Design of a minibinder against an ABM domain-containing protein

The target was an ABM domain-containing protein from Rhodobacterales.

Target sequence: MMMAGIGITVVNRYRLVSGRQAFLTATTALVRRVQRDGHRGVLDYRFFCTEGSEEGQAVVRYRDAEAWVGHHDLAMGWPEMAALRAAAELEEITFFGPISDAMRVWIDAMGLAGKVRHQGEAVAGFCR

Starting binder sequence: MSAADLIFMLRMLRQLVKLLREARRRSDSGDDSEDSDYQRAKARVLRRMLVNFMRNYRDSRRRR

In silico complex, binder last:
């Protein structure tokens, strides 16, 4: 099925809890695993951590809400994701685009509702 | 399994048990609301995640 439109962009903000190197190691392995074995609706998967900062970020683009759910269904139990959880505490998740009922259920089930920010109204943009 | 994985898994299990107790209570009282359906949906997510964690744990033990 051909995907049209912008999809959903999600930005995770992390506090590093085991130092920069642990975060770099965990995120490098996770990115490689997602690229190799991950849900095909994960279109863009990038992590950032400025040297000297105790903060990291992920910027992830999903084809749609089903891809977001499917990614987490597939990857949350991976040892690479466990390594990320050991290296960093998730402080905030910002969603750009719609949050489906299925995503909302997942967010609530995992106890993450208090960390969610949502900017669902696109007012201008394009996708190449 | 690391200690962080165990803590994460126990947190999910605690939440699942809470949701299943709530679902049992609502079923016993005949509560068939959309809120009751939503709580059951949350339980399904947690059950699915726990199954996935157990599967990955078993796979990692075989590779040791």
């Amino acid at each position: 099925m051909m995907m049209a439109g912008i999809g959903i962009t999600v930005v995770n903000r992390y506090r590093l809890v085991s130092g920069r190197q642990a975060f770099l190691t965990a995120t490098t392995a996770l990115v490689r695993r997602v690229q190799r074995d991950g849900h095909r609706g994960v279109l863009d998967y990038r992590f950032f951590c400025t040297e000297g900062s105790e903060e990291g970020q992920a910027v992830v683009r999903y084809r749609d809400a089903e891809a977001w759910v499917g990614h987490h269904d597939l990857a949350m139990g991976w040892p690479e994701m466990a390594a990320l959880r050991a290296a960093a505490e998730l402080e905030e998740i910002t969603f750009f685009g719609p949050i489906s009922d299925a995503m909302r259920v997942w967010i609530d089930a995992m106890g993450l509702a208090g960390k969610v920010r949502h900017q669902g109204e696109a007012v201008a943009g394009f996708c190449r | 399994m690391s200690a962080a994985d165990l803590i994460f898994m126990l947190r999910m299990l605690r939440q699942l048990v809470k949701l299943l107790r709530e679902a049992r209570r609502r079923s016993d009282s005949g509560d068939d609301s959309e809120d009751s359906d939503y709580q059951r949906a949350k339980a399904r997510v947690l059950r699915r995640m726990l199954v996935n964690f157990m599967r990955n744990y078993r796979d990692s033990r075989r590779r040791r």

All structures and outcomes here came from computational prediction, and none was measured.

The change L46Y replaced a leucine in the binder's helix 2 that rested on target A109. The variant was predicted to rank far below the starting design, which remained the template. It could not be placed reliably on the target, perhaps because the aromatic ring was too bulky for this spot.

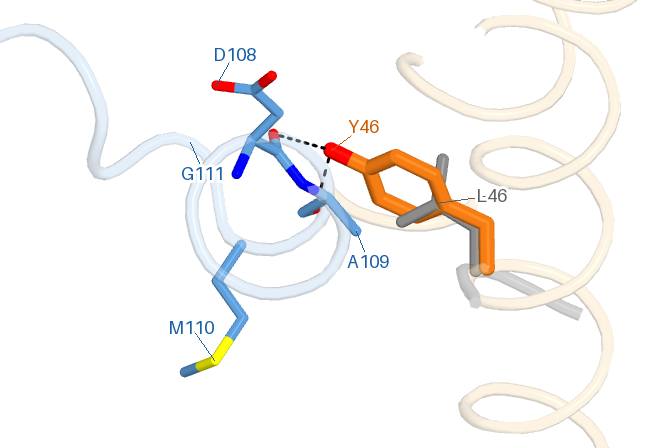
L46Y near target A109 and M110, with the old side chain in gray, the new one in orange and target residues in blue. Each close-up shows one of several predicted models, with close polar atoms joined by dashes; the discussion ignores those that don't recur across predictions.

F8W enlarged a helix 1 ring that lay against target M76, R85 and M110. The modelled interface was about as stable as before, and the change was not kept. Of those partners, tryptophan retained only M110, so its extra surface apparently added nothing.

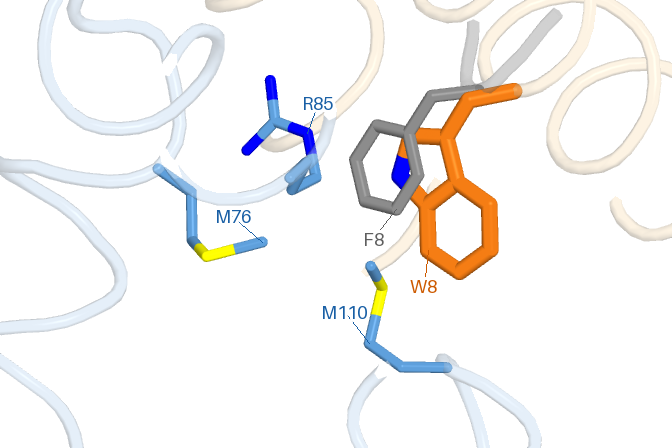
F8W beside target M76, R85 and M110.

L46S put a small polar residue in place of the leucine on target A109. Predicted affinity decreased. Serine only grazed A109, and although binder Q15 and L19 settled against that residue, they probably could not make up for the missing hydrophobic side chain.

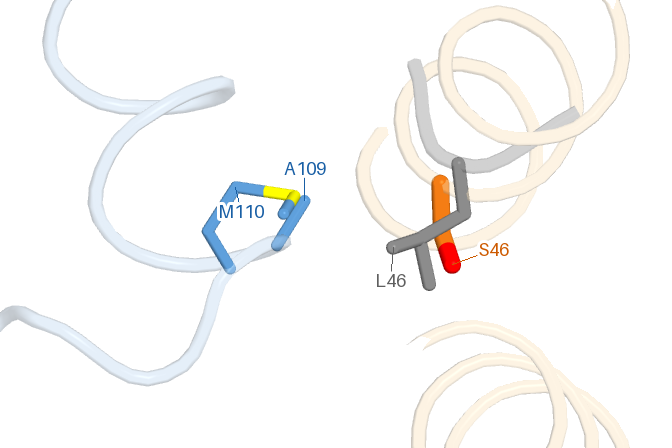
L46S beside target A109 and M110.

R48E reversed the charge of a helix 2 arginine that formed a salt bridge with target D73. Compared with the template, the variant showed a large loss of predicted affinity. No dependable binding arrangement emerged, likely because an attraction to D73 had become a repulsion.

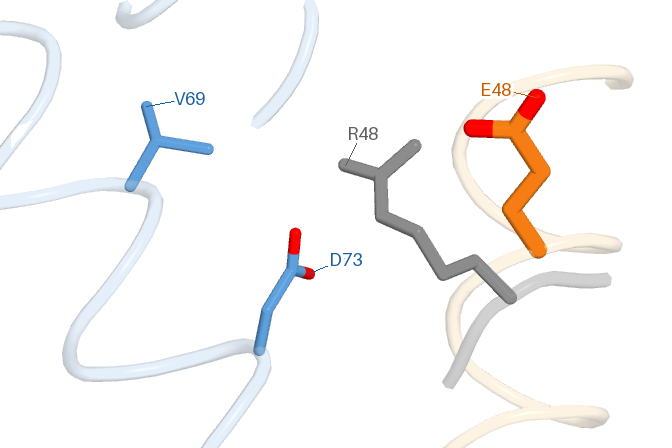
R48E near target V69 and D73.

Q15I replaced a helix 1 glutamine that brushed target A109. It was predicted to yield a looser binder. Isoleucine made no closer contact, and the binder shifted, losing the salt bridge from its D5 to target R85 and the contacts of its Y38 with target R104 and V105. That shift may explain the loss.

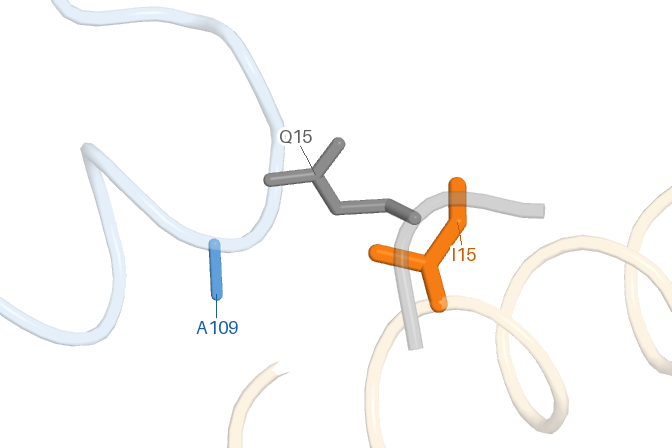
Q15I near target A109.

F8L, Y38F and L46I were made together. Binder F8 had touched target M76, R85 and M110, and L46 had touched A109. Y38, in helix 2, had lain against target V105 and D108 and hydrogen-bonded to D108 and the R104 backbone. The variant was predicted to rank alongside the template and was not kept. L8 made only faint contact and I46 stayed on A109. F38 lost the hydrogen bonds but remained packed, while a new salt bridge from binder K42 to target D108 may have compensated.

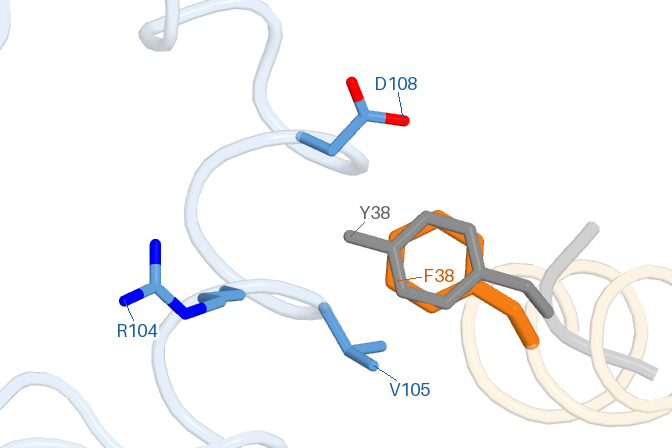
Y38F beside target R104, V105 and D108.

Y38L removed the aromatic side chain that met target R104, V105 and D108. The modelled interface was less stable. Leucine scarcely reached V105. Together with the phenylalanine variant, this suggested that the ring mattered more than its hydroxyl.

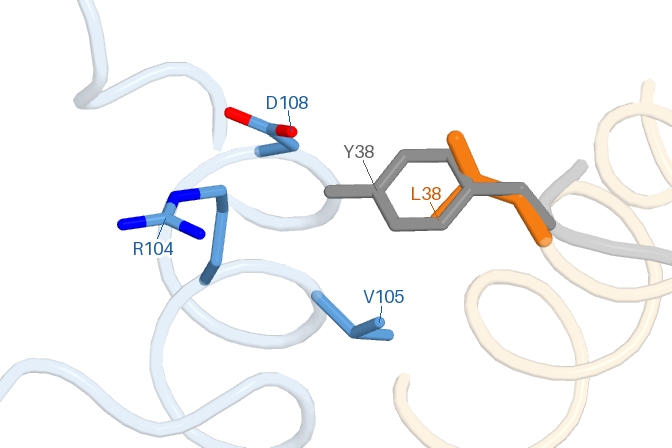
Y38L beside target R104, V105 and D108.

D5G, V45S and L46I altered the helix 1 aspartate paired with target R85, the helix 2 valine on W106 and A109, and the leucine on A109. Predicted affinity fell sharply, and the binder had no reliable placement. Serine may have spoiled a hydrophobic contact and glycine may have loosened the helix, but their effects were not separated.

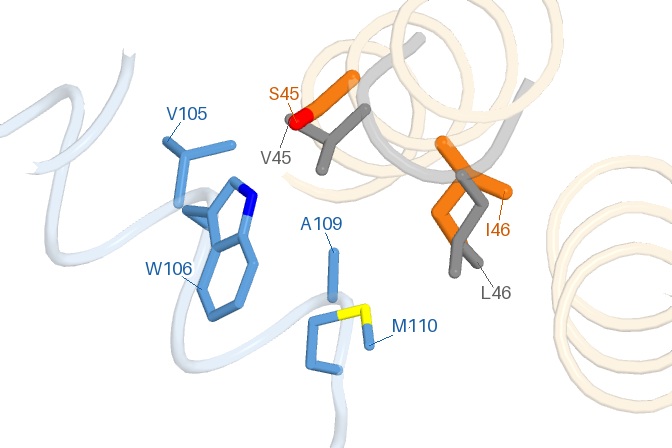
V45S and L46I near target V105, W106, A109 and M110.

D37E lengthened an acidic helix 2 residue that had no consistent contact with the target. The variant showed a gain in predicted affinity and became the template. E37 also made no lasting contact, so the interface did not explain the gain. Glutamate's greater preference for helices was one possible cause.

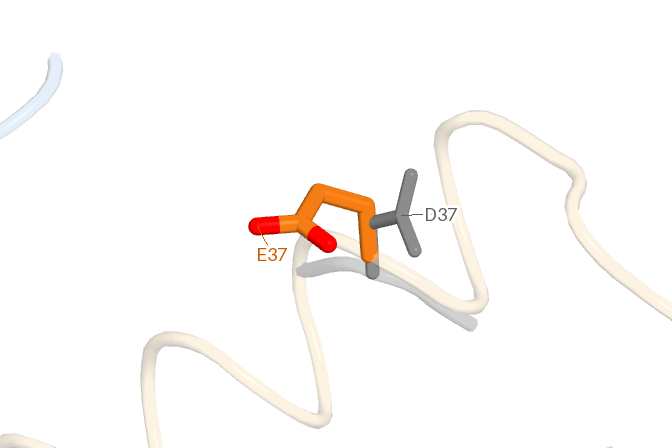
D37E, with no target residue near enough to be drawn.

A4S added a hydroxyl at a helix 1 position with no regular partner on the target. It yielded a binder predicted to be equivalent to the template and was not kept. Serine just brushed target A86, probably too lightly to matter.

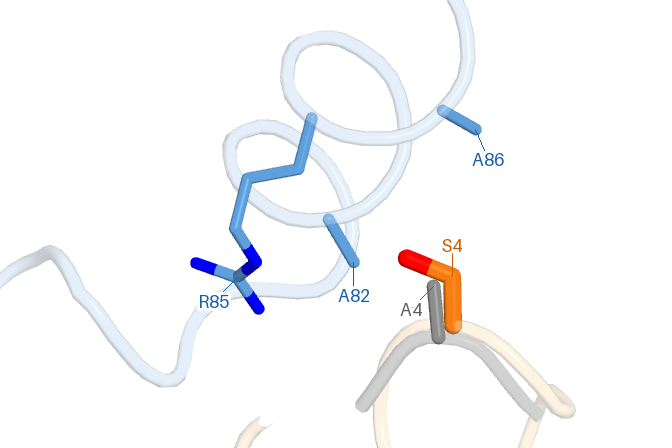
A4S near target A82, R85 and A86.

L46M exchanged the leucine on target A109 for a longer, unbranched side chain. The variant was predicted to rank below the template. Methionine lay on target M110 instead, while binder M12 lost M110, F53 lost M76 and D5 lost its salt bridge to R85. The longer chain may have disturbed neighbouring packing, outweighing a new hydrogen bond from binder Q15 to the A109 backbone.

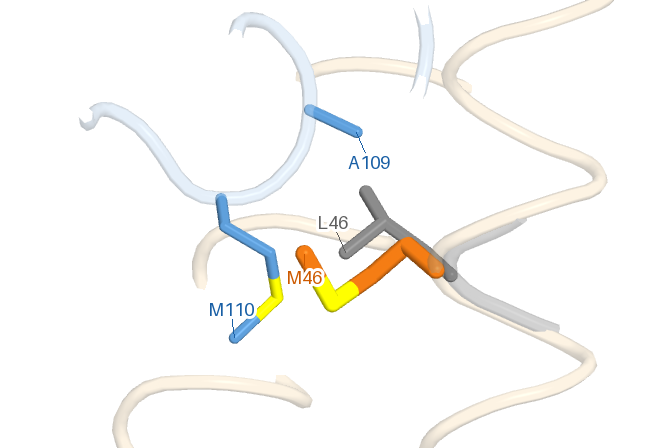
L46M beside target A109 and M110.

V45W placed a large ring where valine had nestled against target W106 and A109. The interface was predicted to be far less stable. No convincing bound structure was found, which suggested that the site had no room for tryptophan.

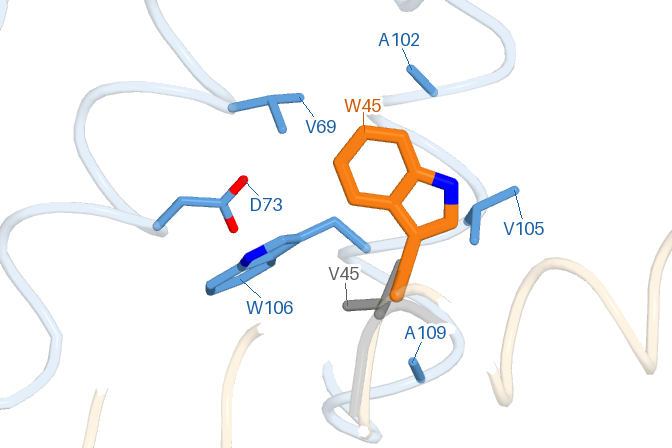
V45W among target V69, D73, V105, W106 and A109.

D5Q, M49N and R63Q came together. Binder D5 had paired with target R85. In helix 2, M49 had touched target D73, M76 and W106, and R63 had no persistent partner. Predicted affinity increased, and all three changes joined D37E in the template. Q5 lay on target P79 and hydrogen-bonded to the G77 backbone. N49 hydrogen-bonded to target D73 and touched M110, which binder L46 now also reached. These contacts may have outweighed the lost salt bridge and packing, although no single change could be credited.

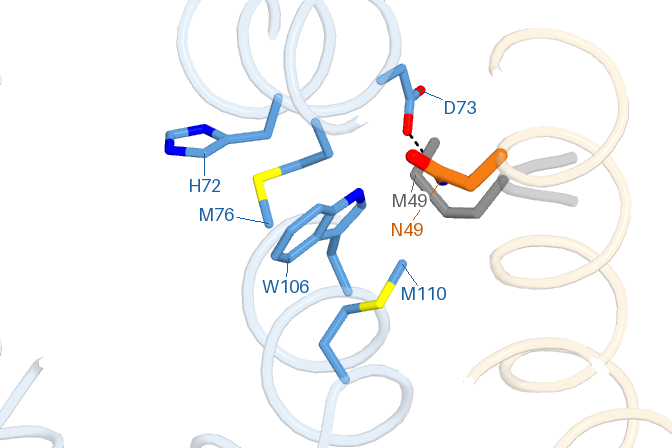
M49N among target D73, M76, W106 and M110.

R11F replaced a helix 1 arginine that made no sustained contact with the target. The variant showed a gain in predicted affinity over the template, and the change was carried forward. F11 settled on target M110, plausibly extending the hydrophobic cover around that methionine. Binder Y38 gained a hydrogen bond to the target V105 backbone, and Q5 traded its bond to G77 for contact with A82.

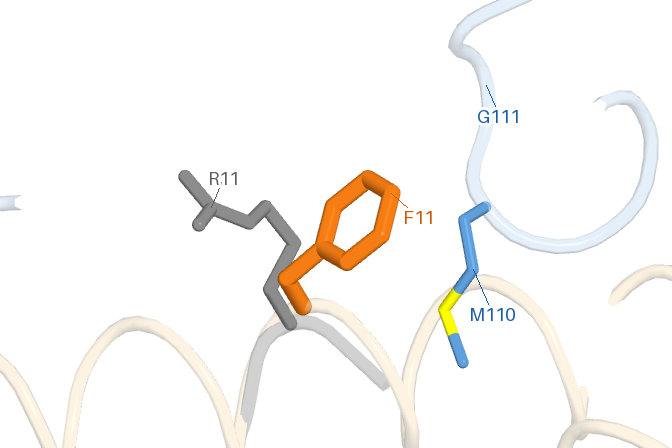
R11F beside target M110 and G111.

A4L, K42M and R48M replaced an alanine that by now touched target A82, a helix 2 lysine on D108 and A109, and the arginine paired with D73. They were predicted to yield a much looser binder. All three positions kept their packing and L4 added target A86, but the D73 salt bridge vanished. Removing positive charges beside two target aspartates was a likely cause, though none of these changes was tested alone.

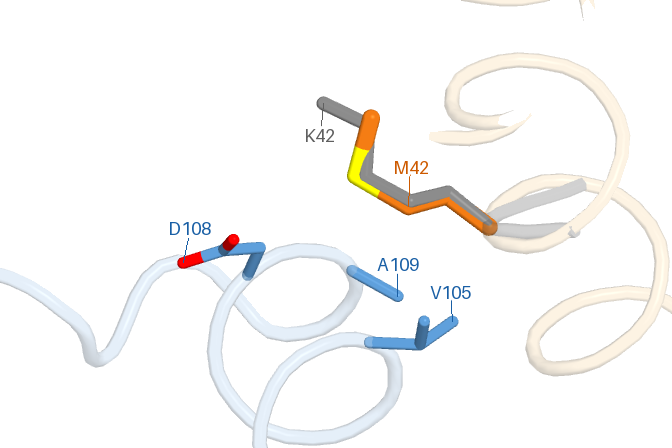
K42M near target V105, D108 and A109.

F8Y, Q15R and V45M changed the phenylalanine on target M76, R85 and M110, the glutamine grazing A109, and the valine on W106 and A109. The variant was predicted to rank far below the template. The binder sat differently, with Y8 hydrogen-bonded to target W106, R15 paired with D73, and M45 on L74 and W78. These new contacts apparently did not make up for the arrangement they displaced, and the responsible change was not isolated.

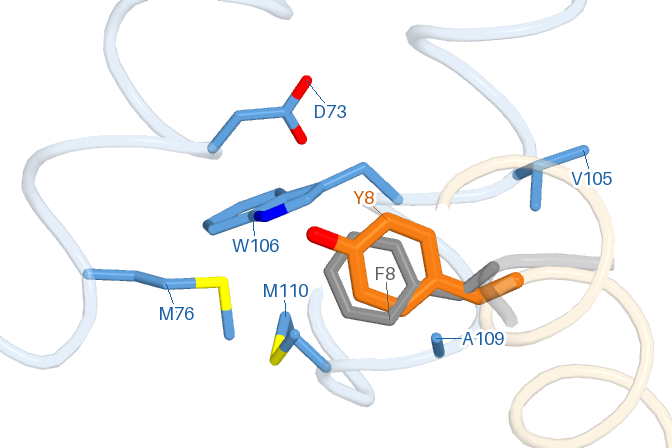
F8Y near target M76, W106 and M110, with the old binder laid onto the new pose.

The best design carried D5Q, R11F, D37E, M49N and R63Q. It was predicted to bind far better than the starting design, with a confidently modelled interface.

Final binder sequence: MSAAQLIFMLFMLRQLVKLLREARRRSDSGDDSEDSEYQRAKARVLRRNLVNFMRNYRDSRRQR

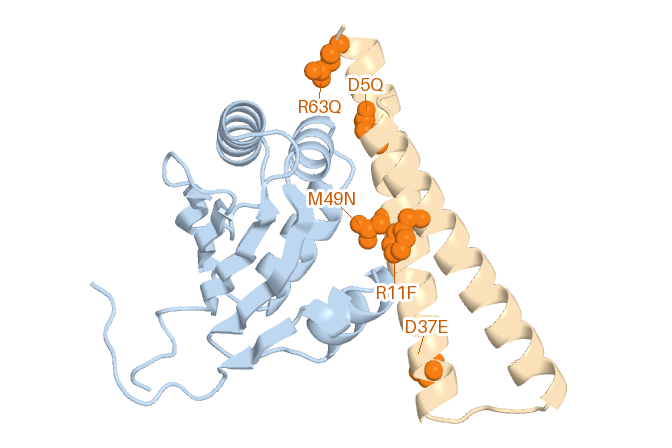
The final complex, with the target in pale blue, the binder in pale orange and side chains that differ from the start as orange spheres.

Overall, the predictions favored hydrophobic cover over target V105, W106, A109 and M110, with polar partners for the nearby aspartates. On binder helix 2, that meant an aromatic ring at 38, a compact valine at 45, and leucine or possibly isoleucine at 46. The preferred design also met target D73 with a positive R48 and a hydrogen-bonding N49, kept K42 beside target D108, and had glutamate at 37, outside the contacts. On helix 1, the predictions favored phenylalanine at 11, joining F8 and M12 around target M110, while position 8 tolerated some variation and position 5 did not need its salt bridge. They argued against a negative charge at 48, a bulky residue at 45, tyrosine, serine or methionine at 46, and loss of the ring at 38. Less directly, they also disfavored trading the positive charges at 42 and 48 for hydrophobic side chains.